Researcher: The target is the UPF0102 protein XOO3617 from Xanthomonas oryzae pv. oryzae: MPAARQQRGAGVEAAARALLEQAGLRLVVGNANYRGGELDLVMRDGQSLVFVEVRYRRDDRFGGGAASVDWRKRRKLVLAAQLFLGAHPALAALPCRFDVVDASGEPPVLHWIRDAFRADDC

The starting design is a minibinder of 68 residues: PKTRADYFVENAYLVYKAMKEAGYSKEEIEKAMEKFEKVLEEIAKEAYDETVKRAMKIIEKIKELVEQ

Computed backbone of the complex, before any changes:
Amino acid sequence: MPAARQQRGAGVEAAARALLEQAGLRLVVGNANYRGGELDLVMRDGQSLVFVEVRYRRDDRFGGGAASVDWRKRRKLVLAAQLFLGAHPALAALPCRFDVVDASGEPPVLHWIRDAFRADDC
Amino acid sequence: PKTRADYFVENAYLVYKAMKEAGYSKEEIEKAMEKFEKVLEEIAKEAYDETVKRAMKIIEKIKELVEQ
């Protein structure tokens, strides 16, 4: 059922949010959708804006992380982040970064990768 | 080091490019850029106020030296 699959993904995103909030980050928005891209979590880390990609894999031995986010996905995330700033111009003065939270296995174990890649001017 | 205005200007241009790539209309892009212009005015005012604040602190210190 599509609802059950979405509820499992939402649970992993909620756990990732809690992990980041415990580390001191504050939520700006979750599950933001734009033309051509989606943002799982947008967080604030002091003076920085953080776009967080949350990934889930059932295989707890998967070699995930920054290297596994392919270039097409990175481009979509960068596009979505830029469109987010278009919708929130007051935040456009902040430096930003992209983090990844890998969730793997059953039950899921979370691994937070800070500054997983940079949104360089393409 | 980059200021808030530096980041803002860079991001405003990148947002324009992103909206074009994503197929936003000219009107939608113009409205977004108008909002960026308003925010830039606020950033500029805050930077000016900070500069004046720092200058006033220096003048206050000079006044203290004069009274020595």
């Amino acid at each position: 059922m599509p609802a059950a699959r979405q509820q499992r993904g939402a649970g992993v995103e909620a756990a990732a949010r809690a992990l980041l909030e415990q580390a001191g980050l504050r939520l700006v928005v979750g599950n933001a959708n734009y033309r051509g891209g989606e943002l799982d979590l947008v967080m604030r880390d002091g003076q920085s804006l953080v776009f967080v990609e949350v990934r889930y894999r059932r295989d707890d031995r998967f070699g995930g992380g920054a290297a596994s986010v392919d270039w097409r996905k990175r481009r979509k995330l960068v596009l979505a982040a830029q469109l987010f700033l278009g919708a929130h111009p007051a935040l456009a003065a902040l430096p930003c970064r992209f983090d990844v939270v890998d969730a793997s296995g059953e039950p899921p174990v979370l691994h937070w990768i800070r500054d997983a890649f940079r949104a360089d001017d393409c | 080091p980059k200021t808030r205005a530096d980041y803002f200007v860079e991001n405003a241009y990148l947002v324009y490019k992103a909206m074009k790539e994503a197929g936003y209309s000219k009107e939608e892009i113009e409205k977004a850029m108008e909002k960026f212009e308003k925010v830039l005015e606020e950033i500029a005012k805050e930077a000016y106020d900070e500069t004046v604040k720092r200058a006033m602190k220096i003048i206050e210190k000079i006044k203290e030296l004069v009274e020595q």

Where does it sit?

Modeller: Its first two helices lie against a mostly helical stretch of the target, from R75 to P95, and the loop between them is near the target's R35. All the structures and binding effects here are computed predictions, not measurements. Each trial changes the template, meaning the best design so far, and is compared with it.

Researcher: The binder's E28, in helix 2, forms a salt bridge with the target's R35. After E28W, does binding go down?

Modeller: Yes, it is predicted to go down, so the template stays. The tryptophan cannot be placed reliably. The likely cost is the loss of a negative charge that complements the arginine.

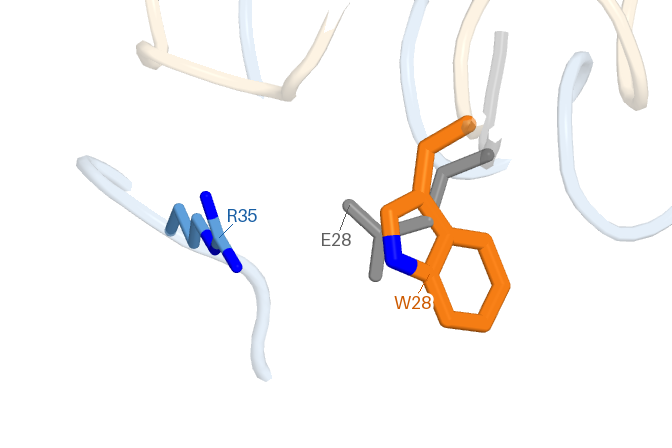
E28W beside the target's R35, with the old side chain gray, the new one orange and target residues blue. Here and below, any dashes link polar atoms that lie close in one sampled model; the description keeps to bonds found in a majority of the models.

Researcher: F8, in helix 1, rests against the target's A92 and A93. If I introduce F8L, does binding drop?

Modeller: No, predicted binding goes up, and F8L enters the template. Leucine touches the same alanines, while the binder's Y7 gains contact with target L94 and the binder's K35 with target P89. A smaller side chain may let both helices settle closer.

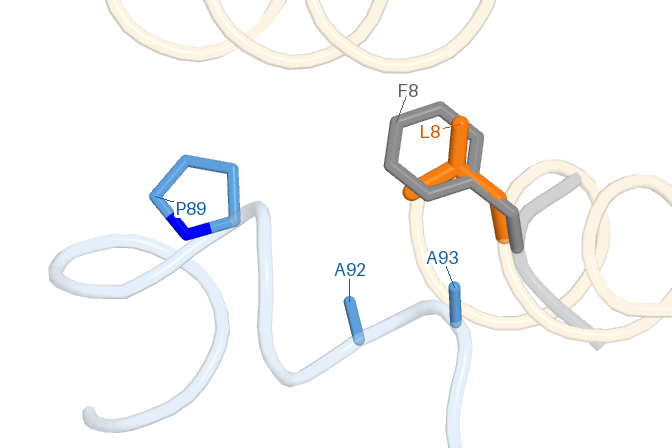
F8L with target residues P89, A92 and A93.

Researcher: E21, in helix 1, has a salt bridge to the target's R75. Is binding diminished in the E21N variant?

Modeller: No, in the prediction it is essentially undiminished, though the template keeps E21. The shorter, neutral asparagine makes no lasting target contact. That suggests this bridge adds little, perhaps because water competes for both charges.

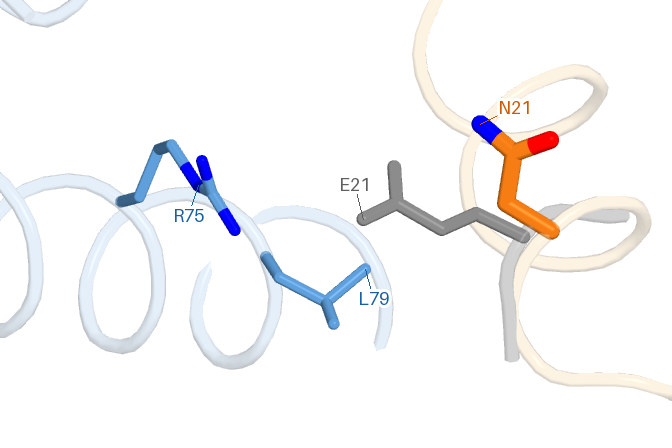
E21N with target residues R75 and L79.

Researcher: Y24, in the binder's loop, lies against the target's R35 and L83. What does Y24Q do to binding?

Modeller: It weakens predicted binding, so Y24 stays. Glutamine only grazes L83, and the backbone of the binder's G23 loses its hydrogen bond to R35. The broad aromatic ring probably supplies packing and also steadies the loop.

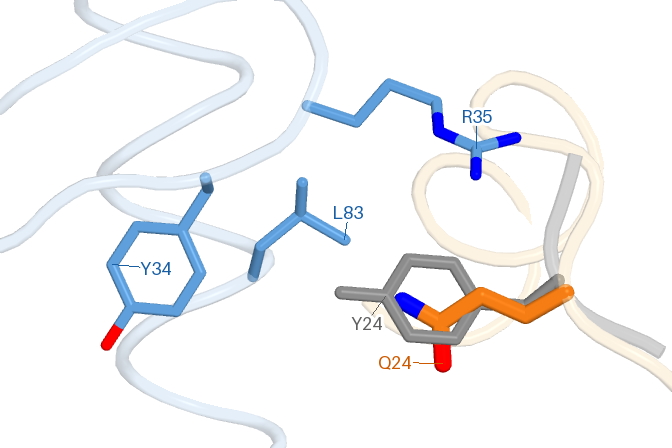
Y24Q with target residues Y34, R35 and L83.

Researcher: The template's L8 touches the target's A92 and A93. Would L8I count as an affinity-maturing change?

Modeller: No, it sharply erodes predicted affinity, and L8 remains. Isoleucine still meets both alanines, and the binder's R4 gains contact with A93, but binder Y7 loses target L94 and binder A22 loses target L83. Branching next to the backbone may shift the helix. Since leucine also outranks phenylalanine, shape seems to matter beyond hydrophobicity.

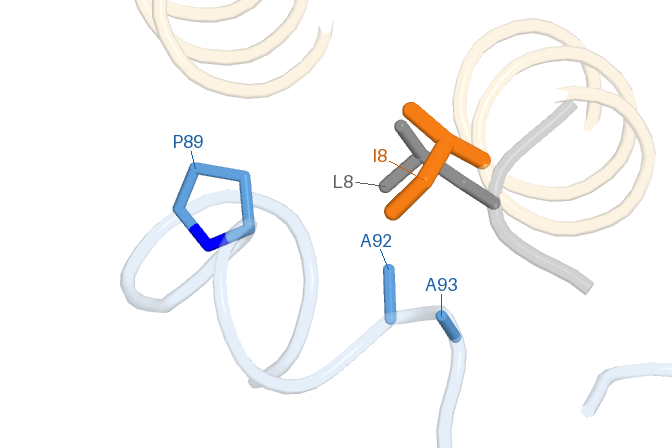
L8I with target residues P89, A92 and A93.

Researcher: V39, in helix 2, sits on the target's P89 and A90. Does binding go down after V39W?

Modeller: Yes, modelled binding falls a long way, so V39 stays. Tryptophan touches the same two residues, so the contacts alone don't explain the drop. Its bulk may be hard to fit against the target helix.

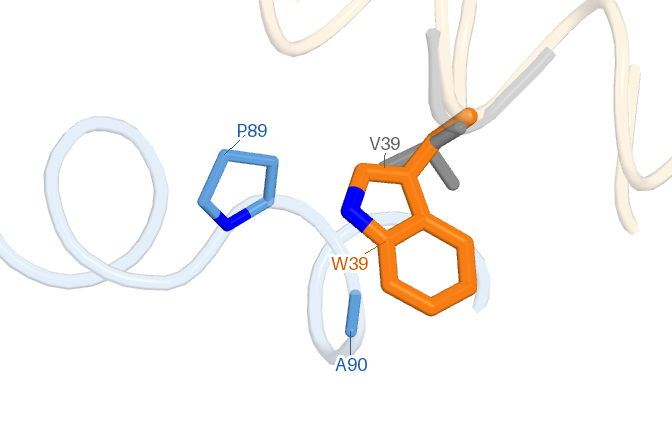
V39W with target residues P89 and A90.

Researcher: V15, in helix 1, covers the target's L85 and G86. So if I introduce V15N, does binding go down?

Modeller: Yes, it is predicted to drop steeply, and the template keeps V15. No dependable placement emerges for asparagine. It is close to valine in size, but burying its amide on a nonpolar patch probably costs hydrogen bonds to water without replacing them.

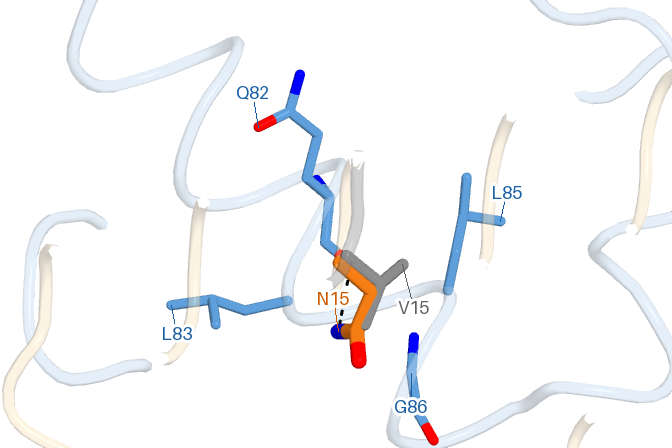
V15N with target residues Q82, L83, L85 and G86.

Researcher: N11, also in helix 1, touches the target's L85 and hydrogen-bonds to the backbone of its A92. Is binding diminished in the N11V variant?

Modeller: Yes, computed binding is greatly diminished, so N11 stays. Valine touches L85 and A92, but its side chain cannot form that hydrogen bond. Binder Y7 also loses target L94 and P95, and binder L8 loses target A93. The bond plausibly holds this end of the helix in position.

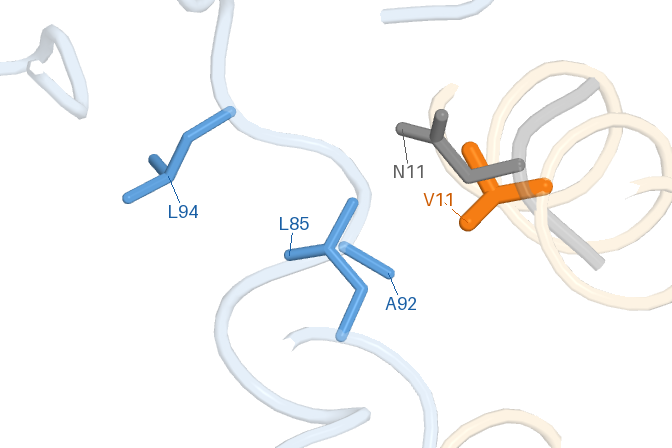
N11V with target residues L85, A92 and L94.

Researcher: Back in the loop, Y24 leans on the target's R35 and L83. What does Y24D do to binding?

Modeller: It weakens predicted binding severely and is not kept. Aspartate forms a salt bridge with R35, but the ring's packing is gone and, as with glutamine, so is the hydrogen bond from the binder's G23. A matching charge apparently cannot make up for them.

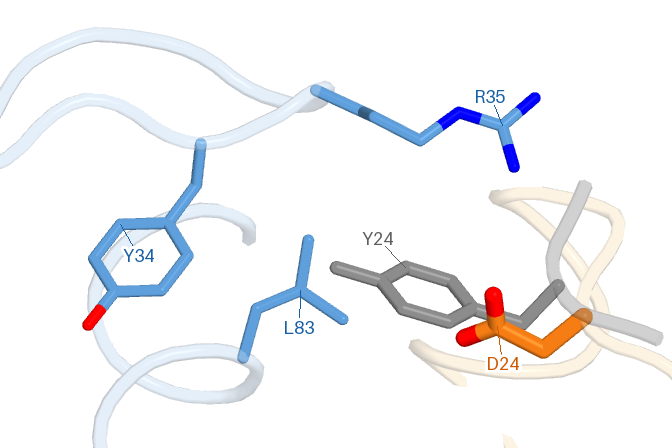
Y24D with target residues Y34, R35 and L83.

Researcher: Would V15Y, replacing the valine over the target's L85 and G86, be an affinity-maturing change?

Modeller: No, expected affinity erodes badly, and V15 stays. The tyrosine's position is uncertain. Glycine has no side chain, so the target's backbone lies close here, probably too close for a large ring. Together with V15N, this suggests a need for something both compact and nonpolar.

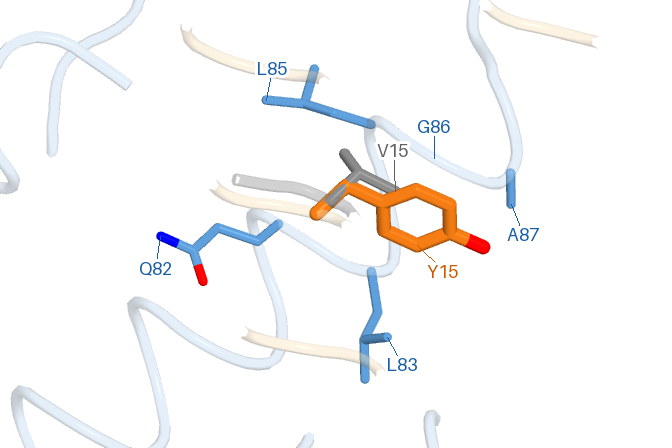
V15Y with target residues Q82, L83, L85, G86 and A87.

Researcher: A32, in helix 2, only just reaches the target's G86. After A32V, does binding go down?

Modeller: No, it is predicted to go up instead, and A32V joins the template. Valine rests against G86, while the binder's F36 gives up its own contact there. The two extra methyl groups likely fill space that alanine leaves over the glycine.

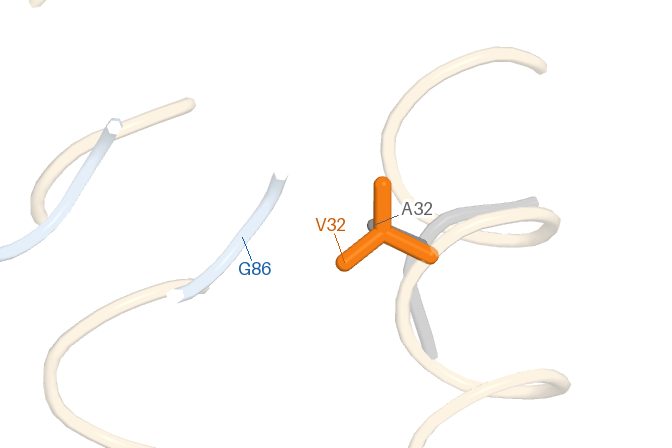
A32V with target residue G86.

Researcher: With V32 now against the target's G86, does binding go down if I introduce V32Q?

Modeller: Yes, modelled binding drops heavily, so V32 stays. Glutamine has no well-defined placement. A space that suits valine better than alanine may still be too shallow for a long side chain with a polar tip.

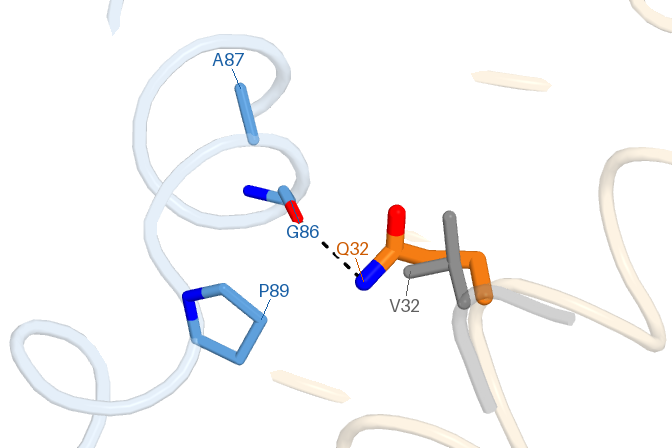
V32Q with target residues G86, A87 and P89.

Researcher: A18, in helix 1, nestles against the target's Q82 and L83. Is binding diminished in the A18E variant?

Modeller: Yes, it is predicted to be much diminished, and A18 remains. The glutamate cannot be located with confidence. I infer that a larger, charged group fits poorly where the helices of binder and target approach so closely.

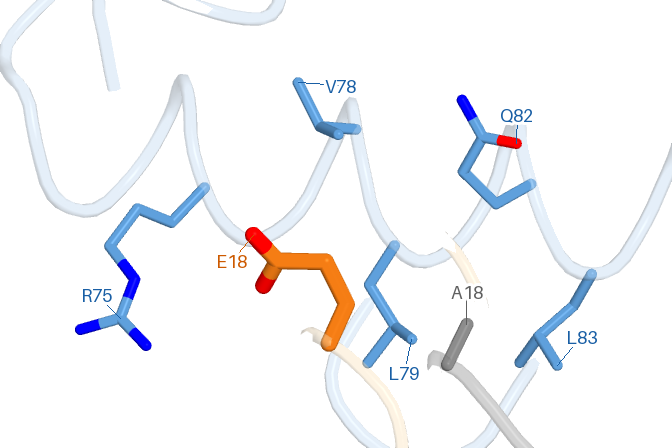
A18E with target residues R75, V78, L79, Q82 and L83.

Researcher: The binder's K35, in helix 2, touches the target's P89. What does K35A do to binding?

Modeller: Nothing notable; predicted binding holds steady, and the template keeps K35. Alanine still reaches P89, which suggests that the contact needs neither lysine's length nor its charge.

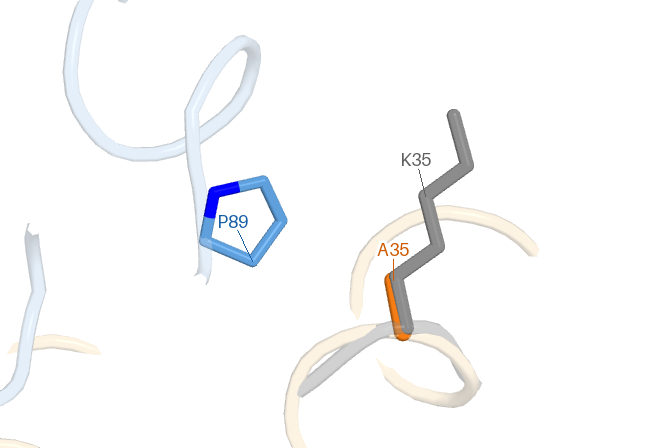
K35A with target residue P89.

Researcher: Its neighbour F36 lies on the target's P89 and A92. Would F36A be considered an affinity-maturing change?

Modeller: No, computed affinity erodes greatly, so F36 stays. Alanine merely brushes P89 and no longer reaches A92. Removing the ring probably leaves a gap in the hydrophobic packing around the proline.

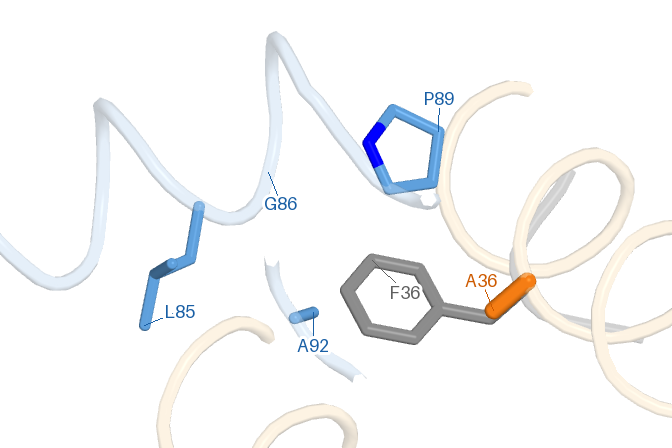
F36A with target residues L85, G86, P89 and A92.

Researcher: L14, in helix 1, contacts the target's Q82. After the L14Y change, does binding go down?

Modeller: No, it stays about level in the prediction, and L14 is retained. Tyrosine also lies against Q82. There seems to be room for a ring here, but little to gain from one.

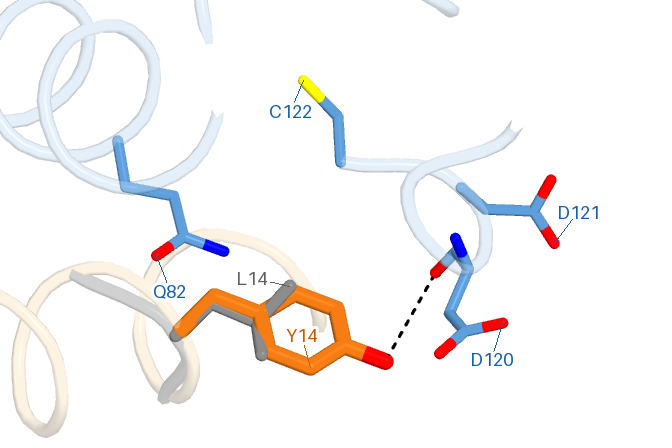
L14Y with target residues Q82, D120, D121 and C122.

Researcher: G23, in the loop, hydrogen-bonds through its backbone to the target's R35. If I introduce G23Y, does binding drop?

Modeller: No, it is expected to hold roughly steady, and the template keeps G23. Tyrosine makes the same backbone bond, which is presumably why the added side chain matters so little.

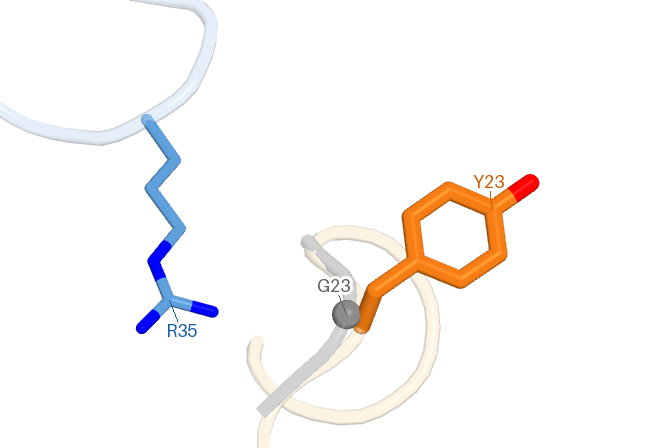
G23Y with target residue R35.

Researcher: A47, in the loop after helix 2, has no persistent contact with the target. Is binding diminished in the A47N variant?

Modeller: No, predicted binding is enhanced, and A47N enters the template. Asparagine has no persistent target contact either, so the interface doesn't explain the gain. It often suits turns and might stabilize the binder's loop, but that is conjecture.

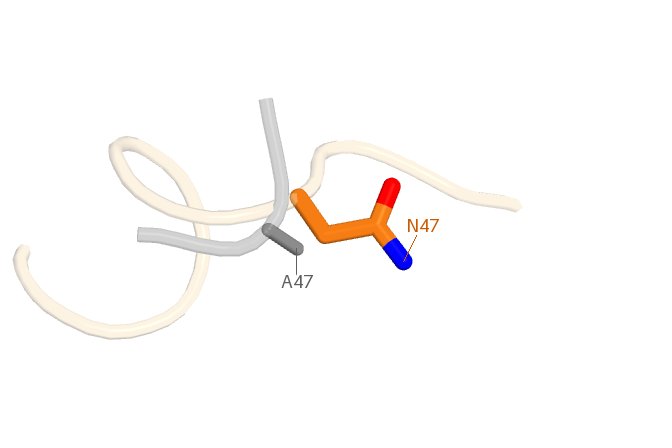
A47N, with no target residue near enough to be drawn.

Researcher: Which design ranks best overall?

Modeller: The one carrying F8L, A32V and A47N. Its predicted binding is far better than that of the start, and its interface is modelled with confidence. Its sequence is: PKTRADYLVENAYLVYKAMKEAGYSKEEIEKVMEKFEKVLEEIAKENYDETVKRAMKIIEKIKELVEQ

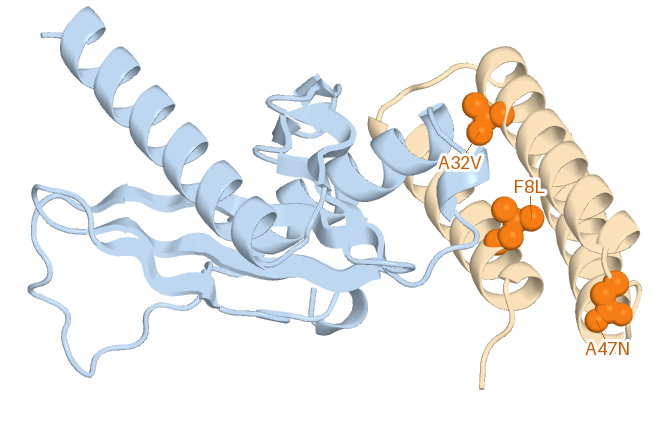
The whole final complex, with the target pale blue, the binder pale orange and the side chains that differ from the start as orange spheres.

Researcher: So what does this target want from a binder?

Modeller: The predictions favor closely fitted nonpolar side chains along the target's surface from Q82 to A93. That means valines at binder positions 15 and 32 over the target's G86, a small alanine at 18, and phenylalanine at 36 and valine at 39 around the target's P89. At position 8, leucine is preferred to phenylalanine and strongly preferred to isoleucine.

They also favor asparagine at 11, bonding to the backbone of the target's A92, and a cluster around the target's R35: an aromatic ring at 24, a glutamate at 28 and a backbone hydrogen bond from 23. Away from the interface, asparagine is preferred to alanine at 47. Binder positions 14, 21, 23 and 35 each tolerate the one substitution tried.

The changes to avoid, on these predictions, are polar or charged groups at 15, 18 and 32, large rings at 15 and 39, and removal of the rings at 24 and 36, the amide at 11 or the acid at 28.